# Design review: a minibinder against a Micromonospora C2H2-type domain-containing protein

Target, a C2H2-type domain-containing protein from Micromonospora (possibly one domain of it): MSAMRHTIRPFGVTAHPEWCAPDRCGYLVPPVMAHMARRHRGQMHRVGDSRASGVVATYLIAADGLGPMVGVHATCRAGNTWAELTLPQAADLAEHLLGLLEQAAGDQGADDE

Starting binder: GFRRELQRLNRRVQRAMDRIIRDLDNERAARDILDLFGQIRRLFREFGMPDFADFFDQLDRSARRAMRDPENQLDLYMIISRDSYNYVRGVLAL

Backbone model:
Amino acid sequence: MSAMRHTIRPFGVTAHPEWCAPDRCGYLVPPVMAHMARRHRGQMHRVGDSRASGVVATYLIAADGLGPMVGVHATCRAGNTWAELTLPQAADLAEHLLGLLEQAAGDQGADDE
Amino acid sequence: GFRRELQRLNRRVQRAMDRIIRDLDNERAARDILDLFGQIRRLFREFGMPDFADFFDQLDRSARRAMRDPENQLDLYMIISRDSYNYVRGVLAL
């Protein structure tokens, strides 16, 4: 319980996950705030067009020393917002998205008699 | 006092972030973001919280990097918008 244990990695120095992108990774904050702002963050994968339908960005994100979550950040002309999903929640979202694609394909069956 | 002023500054930051995310060439929004980060740093220092102000020094550097990096600019502004919001909410929850 020394001060050294509270500062073992004082500046973006905790062991970075293999997926962590250095230019996206969070910064050191006061110890009481570490869980709120300092997060390892992977490359962001964007779909959409910010000038038209909007953008959805997804990425891995983890508080220092914890397992990953999936960050989802949406932007459009009305604003921007974000959520963090647990891995099971992200899996559910992926299944829902695939289901919607299957539903749309069924509605467009040309030879559906 | 402190909490009310921090909340007010946070709302202004988020509105400026929304403007720059909608129009990456909006130089006035870029200046507003940096000025607001300065105001938040001064507020923390006035109330004897210099360690808390240092986070906004880091965000200022990240914003300036975004302003000169068109390829990564949108990603960096998204990160800055989220991280500044969450940090302020965390401070207010103490």

All structures and binding outcomes here were computed, not measured.

## 1. Gln58Glu + Arg65Ser + Asn72Leu

The starting binder was the first reference. Its Gln58 (helix 3) lay against target Tyr27 and hydrogen-bonded to the Leu28 backbone. Binder Arg65 had no lasting contact, and Asn72 (helix 4) hydrogen-bonded to target Arg24.

The variant looked like a far worse binder in prediction, with no reliable pose. Neither glutamate nor leucine normally donates a side-chain hydrogen bond, and leucine cannot accept one, so both polar links may have suffered.

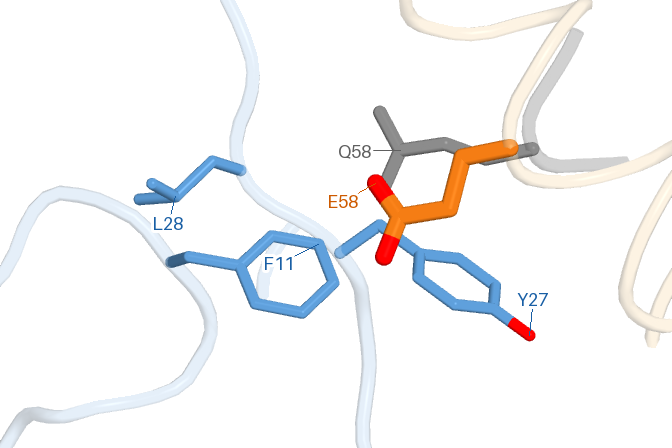
Gln58Glu overlaid on the earlier pose near target Tyr27 and Leu28, with the old side chain gray, the new orange and target residues blue. Each close-up shows one of several predicted models, with close polar atoms joined by dashes; the description keeps to bonds found in a majority of the models.

## 2. Leu74Ile + Leu94Ile

Binder Leu74 (helix 4) grazed target Arg46, while the terminal Leu94 rested on target Val32 and Met33.

The prediction was a large regression from the reference, and the binder could not be placed with confidence. Both edits preserved hydrophobicity, so isoleucine's branching near the backbone may have mattered at either site.

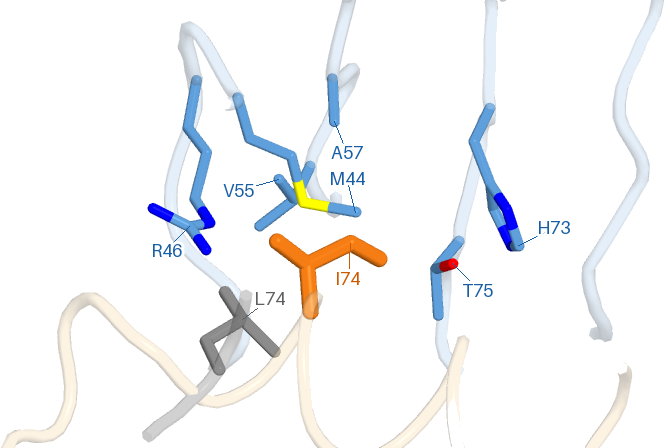
Leu74Ile near target Met44, Arg46 and Val55.

## 3. Tyr85Gln

Binder Tyr85, in helix 4, leaned on target Trp82.

With glutamine there, predicted binding fell sharply and no dependable complex emerged. Losing ring-to-ring packing may have hurt in this background, though that would not make a ring essential.

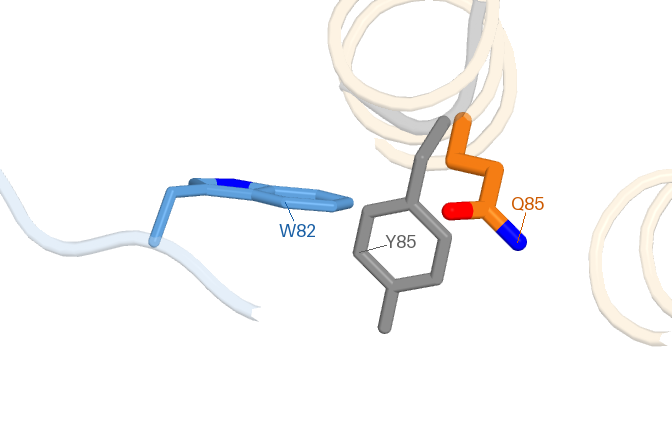
Tyr85Gln overlaid on the earlier pose beside target Trp82.

## 4. Leu94Ala

This edit shortened the binder's last residue, which covered target Val32 and Met33.

Swapped into the reference, it severely impaired predicted binding and left the pose uncertain. A methyl group probably could not cover this hydrophobic patch as leucine had.

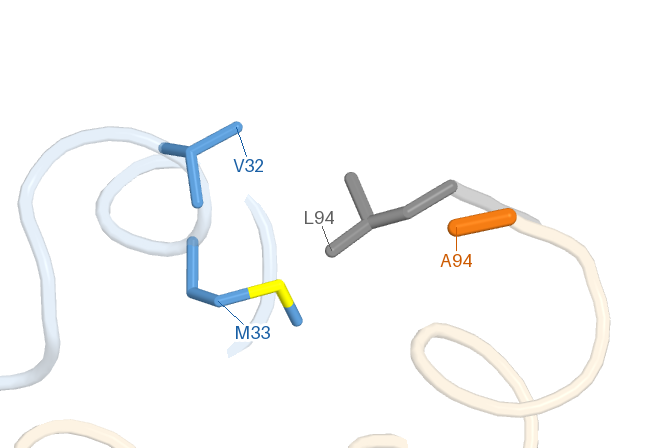
Leu94Ala overlaid on the earlier pose beside target Val32 and Met33.

## 5. Phe52Met + Tyr85Asn

Binder Phe52 (helix 3) sat against target Pro30 and Met33, and binder Tyr85 against target Trp82.

The variant looked much weaker than the reference in prediction and lacked a credible pose. Two packing rings went at once, and their effects could not be separated.

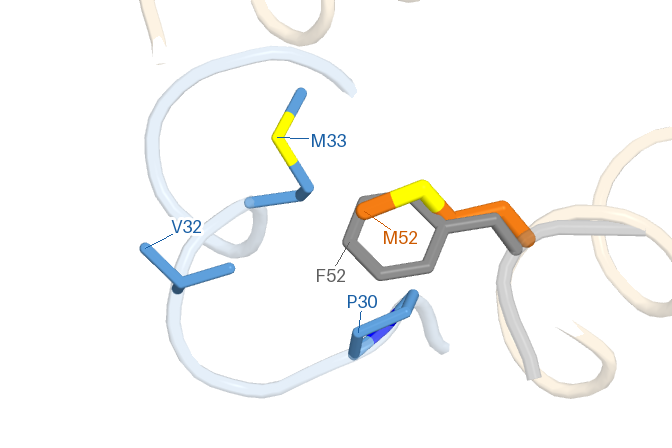
Phe52Met overlaid on the earlier pose near target Pro30, Val32 and Met33.

## 6. Gln58Met + Arg82Thr + Leu94Thr

Binder Arg82 (helix 4) lay on target Trp82 and formed a salt bridge with Glu84, but sat near the target's like-charged Arg39 and Arg41. Binder Gln58 contacted target Tyr27 and Leu28, and binder Leu94 target Val32 and Met33.

The computed result was a major step back, with no trustworthy placement. Lost polar bonds and reduced hydrophobic cover plausibly outweighed any relief from repulsion.

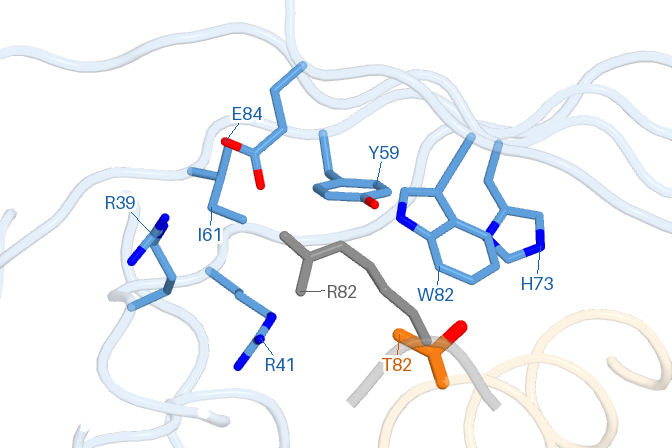
Arg82Thr near target Arg39, Arg41, Trp82 and Glu84.

## 7. Asn86Asp

Binder Asn86, in helix 4, only brushed target Met36 and Trp82.

With aspartate there, predicted binding went up, and this design became the reference. Asp86 formed a salt bridge with target Arg39, and binder Arg82 gained packing against target Glu84. The likely benefit was adding a complementary charge with almost no change in size.

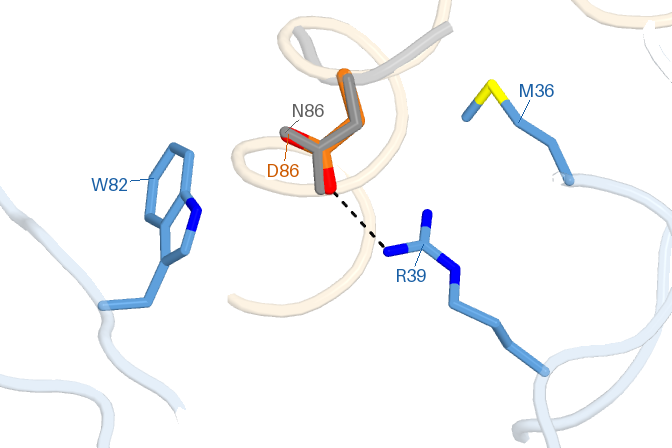
Asn86Asp with target Met36, Arg39 and Trp82.

## 8. Arg82Glu

In the new reference, binder Arg82 contacted target Tyr59, Trp82 and Glu84, still close to target Arg39 and Arg41.

Reversing its charge greatly impaired predicted binding. Glu82 formed a salt bridge with target Arg41 and hydrogen bonds with Tyr59 and His73, but lost the Glu84 bridge. Binder Asp51 also left target Pro30, and binder Phe55 and Gln58 left target Tyr27. Those losses, or repulsion from target Glu84, may have outweighed the attractive local contacts.

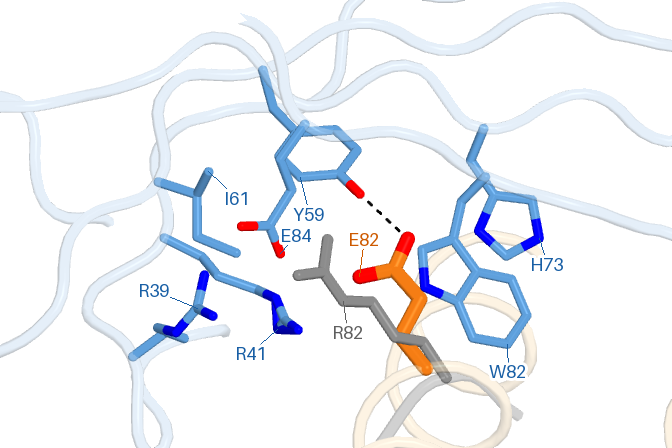
Arg82Glu among target Arg41, Tyr59, His73 and Glu84.

## 9. Phe55Arg + Arg65Glu

In helix 3, binder Phe55 rested on target Tyr27 and Val29, and binder Arg65 now hydrogen-bonded to the backbone of target Asp23.

The variant looked like a far poorer binder in prediction, without a settled pose. Arginine probably suited the hydrophobic patch badly, and glutamate may have been repelled by target Asp23.

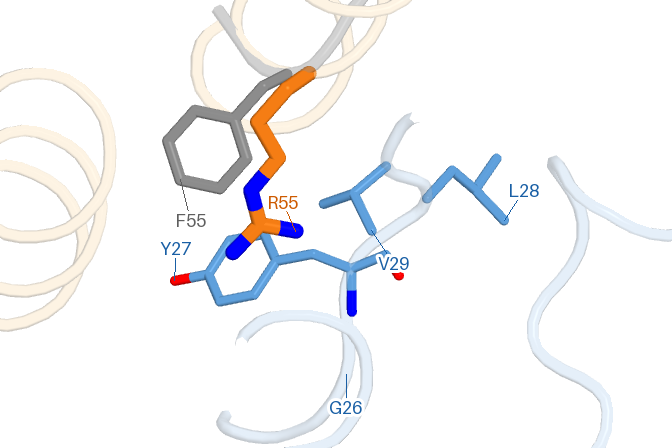
Phe55Arg overlaid on the earlier pose near target Tyr27 and Val29.

## 10. Ser62Ala

Binder Ser62, in helix 3, had no consistent target partner.

The prediction showed essentially no change, and the reference was kept. Ala62 just reached target Tyr27, suggesting that the hydroxyl contributed little at this stage.

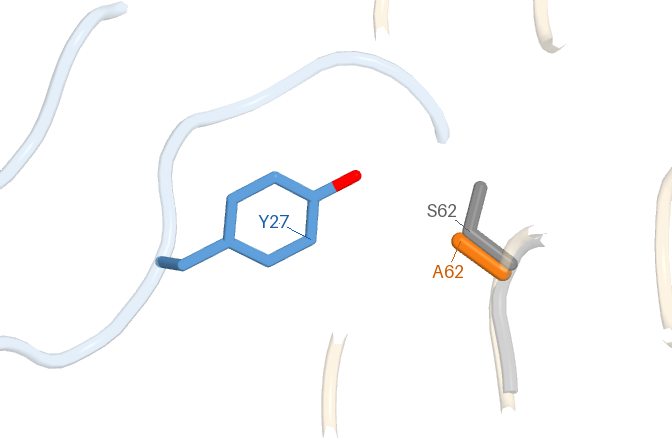
Ser62Ala beside target Tyr27.

## 11. Leu74Glu + Asp83Lys

In helix 4, binder Leu74 now lay against target Arg46 and Val55. Binder Asp83 touched target Tyr27 and formed a salt bridge with Arg41.

With both edits, predicted binding dropped steeply and no convincing pose remained. Lysine would face a like charge at target Arg41, while glutamate would bring charge against Val55; either could have been responsible.

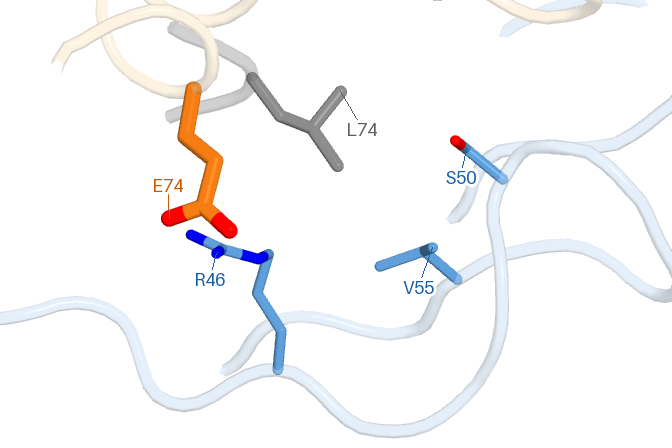
Leu74Glu overlaid on the earlier pose near target Arg46 and Val55.

## 12. Asp75His + Asp86Thr

In helix 4, binder Asp75 formed salt bridges with target Arg24 and Arg46 and touched Met44. Binder Asp86 paired with target Arg39.

These edits badly weakened predicted binding. His75 hydrogen-bonded to target Arg24 and Thr86 met target Met36, but the salt bridges at both positions vanished. Binder Met78 and Ile79 also lost target Val55 and Met44, respectively. Neutral contacts apparently could not replace the charge pairs.

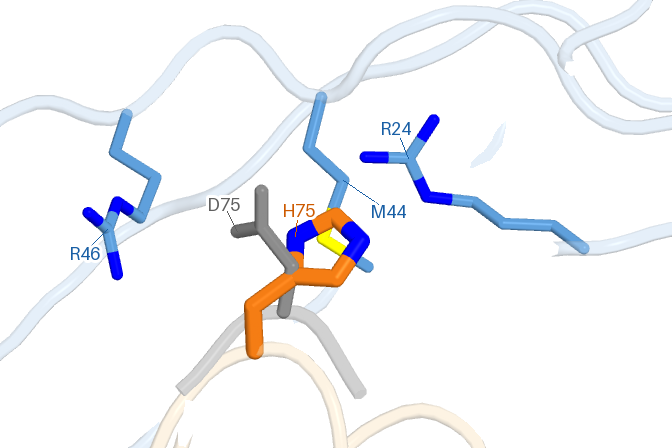
Asp75His with target Arg24, Met44 and Arg46.

## 13. Ile21Met + Asp23Asn + Met78Gln

Binder Ile21 (helix 1) touched target Thr75 and Asn80, and the binder's loop residue Asp23 had no regular partner. Binder Met78 (helix 4) nestled among target Met44, Val55, Ala57 and His73.

The variant looked far worse in prediction and could not be positioned reliably. A polar amide in that largely hydrophobic pocket was the likeliest cause, though it was not tested alone.

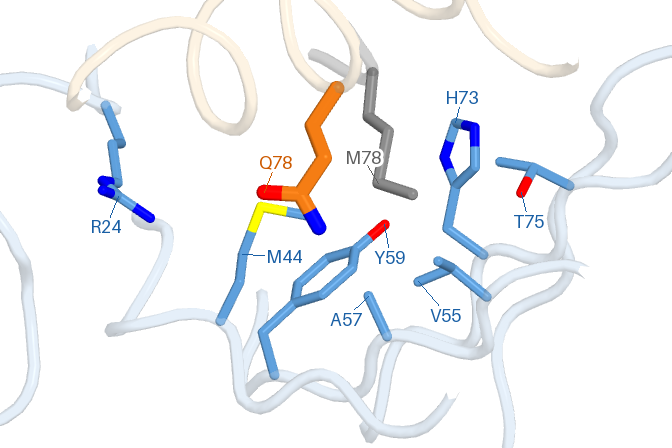
Met78Gln overlaid on the earlier pose among target Met44, Val55, Ala57 and His73.

## 14. Ile21Met + Phe52His

Binder Ile21 lay against target Thr75 and Asn80, and binder Phe52 against target Pro30, Val32 and Met33.

The pair was a predicted improvement and was carried into the new reference. Met21 kept only target Asn80 and His52 only target Met33, while binder Asn72 gained packing on target Arg24. These contacts did not readily explain the gain, and neither edit could be credited alone.

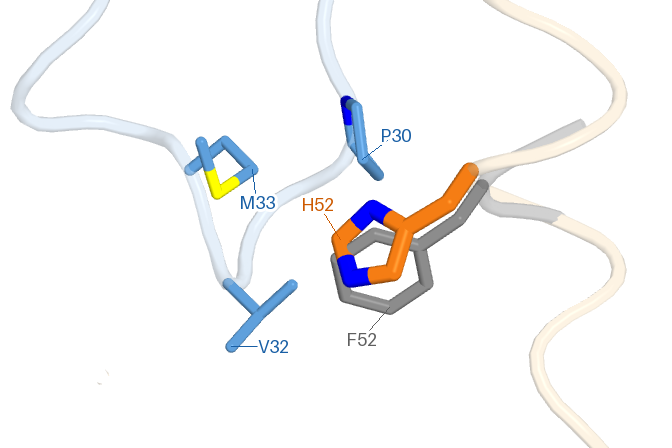
Phe52His near target Pro30, Val32 and Met33.

## 15. Asp51Leu + Met78Ala + Arg82Lys

Binder Asp51 (helix 3) touched target Pro30, and binder Met78 filled the pocket around target Met44 and Ala57. Binder Arg82 contacted target Trp82 and Glu84.

With these edits, predicted binding plunged and the pose became unreliable. Alanine probably left the pocket underfilled, while lysine retained a positive charge near the target's arginines.

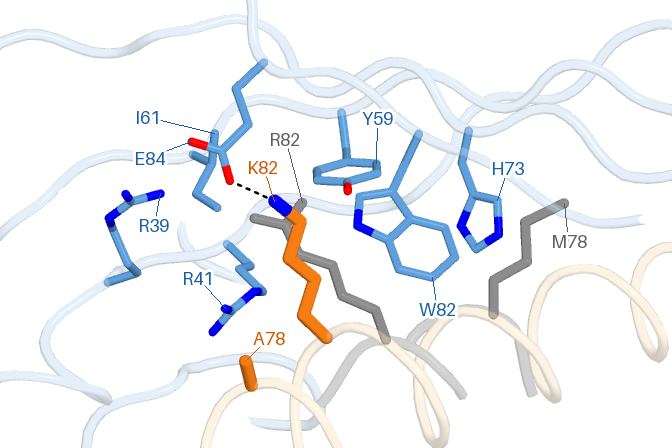
Arg82Lys + Met78Ala, with target Arg39, Arg41, His73, Trp82 and Glu84.

## 16. Asp51Pro + Asn72His

Binder Asp51 rested on target Pro30, while binder Asn72 both hydrogen-bonded to and lay against target Arg24.

The edits impaired predicted binding, so the reference stood. Pro51 kept its contact, but His72 only skimmed target Arg24. Binder Ser62 lost a hydrogen bond to target Tyr27, and binder Tyr87 left target Pro30. New hydrogen bonds from binder Arg82 and Asp83 to target Tyr59 and Tyr27, respectively, apparently did not compensate.

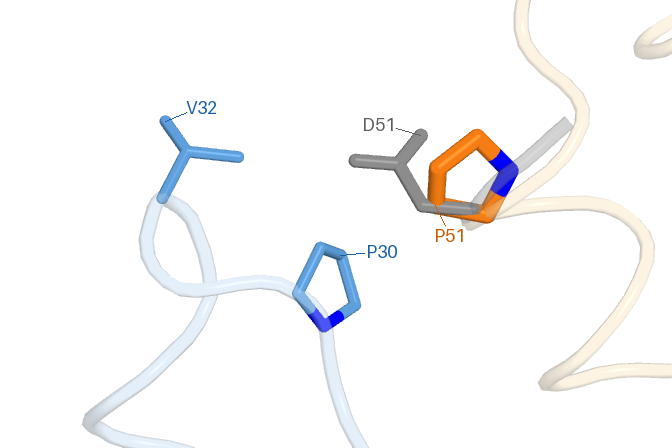
Asp51Pro near target Pro30 and Val32.

## 17. Arg22Pro + Arg82Gln + Tyr85Ser

The binder's loop residue Arg22 lay against target Arg77 and hydrogen-bonded to its backbone. Binder Arg82 paired with target Glu84 near Arg39 and Arg41, and shared target Trp82 with binder Tyr85.

The variant looked like a better binder in prediction and became the reference. Gln82 hydrogen-bonded to target Arg41, Tyr59 and His73, while Pro22 and Ser85 kept packing on target Arg77 and Trp82, respectively. Binder Met21 gained target Thr75, as binder Met78 lost it and Val55. A neutral amide may have suited the mixed charges around position 82 better than arginine or glutamate, but no edit was isolated.

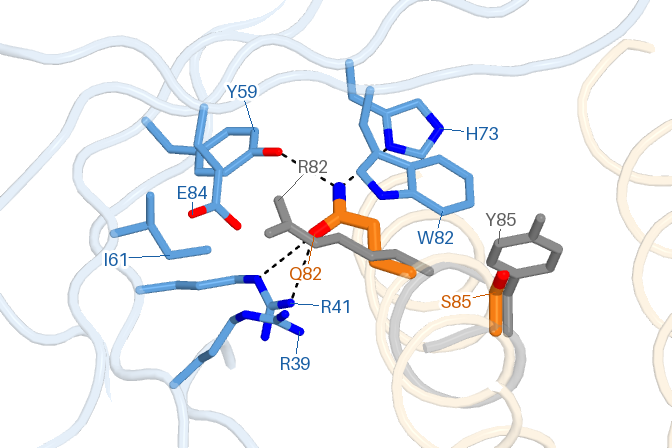
Arg82Gln + Tyr85Ser, with target Arg41, Tyr59, His73 and Trp82.

## What the predictions favored

Design 17 was the best overall, with a confidently modelled interface and far better predicted binding than the start. It carried Ile21Met + Arg22Pro + Phe52His + Arg82Gln + Tyr85Ser + Asn86Asp.

Final binder: GFRRELQRLNRRVQRAMDRIMPDLDNERAARDILDLFGQIRRLFREFGMPDHADFFDQLDRSARRAMRDPENQLDLYMIISQDSSDYVRGVLAL

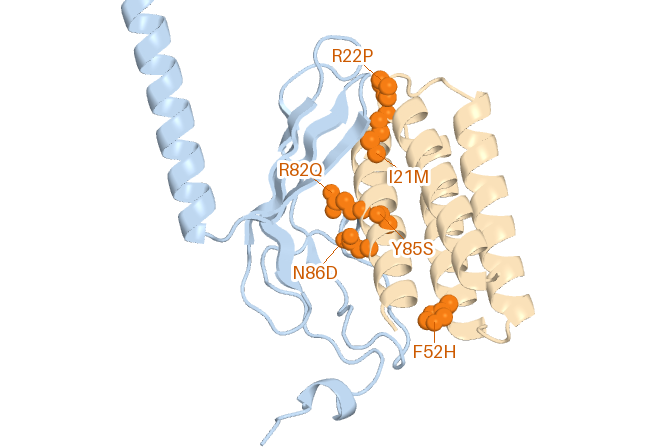
The final complex, with the target pale blue, the binder pale orange and side chains differing from the start as orange spheres.

The predictions favored acidic residues on binder helix 4 facing the target's arginines: Asp75 toward Arg24 and Arg46, Asp83 toward Arg41, and Asp86 toward Arg39. Only Asp86 showed its benefit in isolation. Binder position 82 fared best as neutral glutamine, and binder Asn72 and Gln58 supplied hydrogen bonds to target Arg24 and the Leu28 backbone.

They also favored hydrophobic side chains at binder Met78 in the pocket by target Met44, Leu74 by target Val55, Phe55 by target Tyr27 and Val29, and Leu94 at the terminus, which ended up against target His35. Most of that evidence came from combined edits.

Changes to avoid, on these predictions, were removing or reversing those acidic charges, placing glutamate at binder position 82, and shrinking the hydrophobic anchors or making them polar. Binder position 85 needed care: glutamine alone was heavily penalized, yet serine was accommodated alongside Gln82 and Pro22.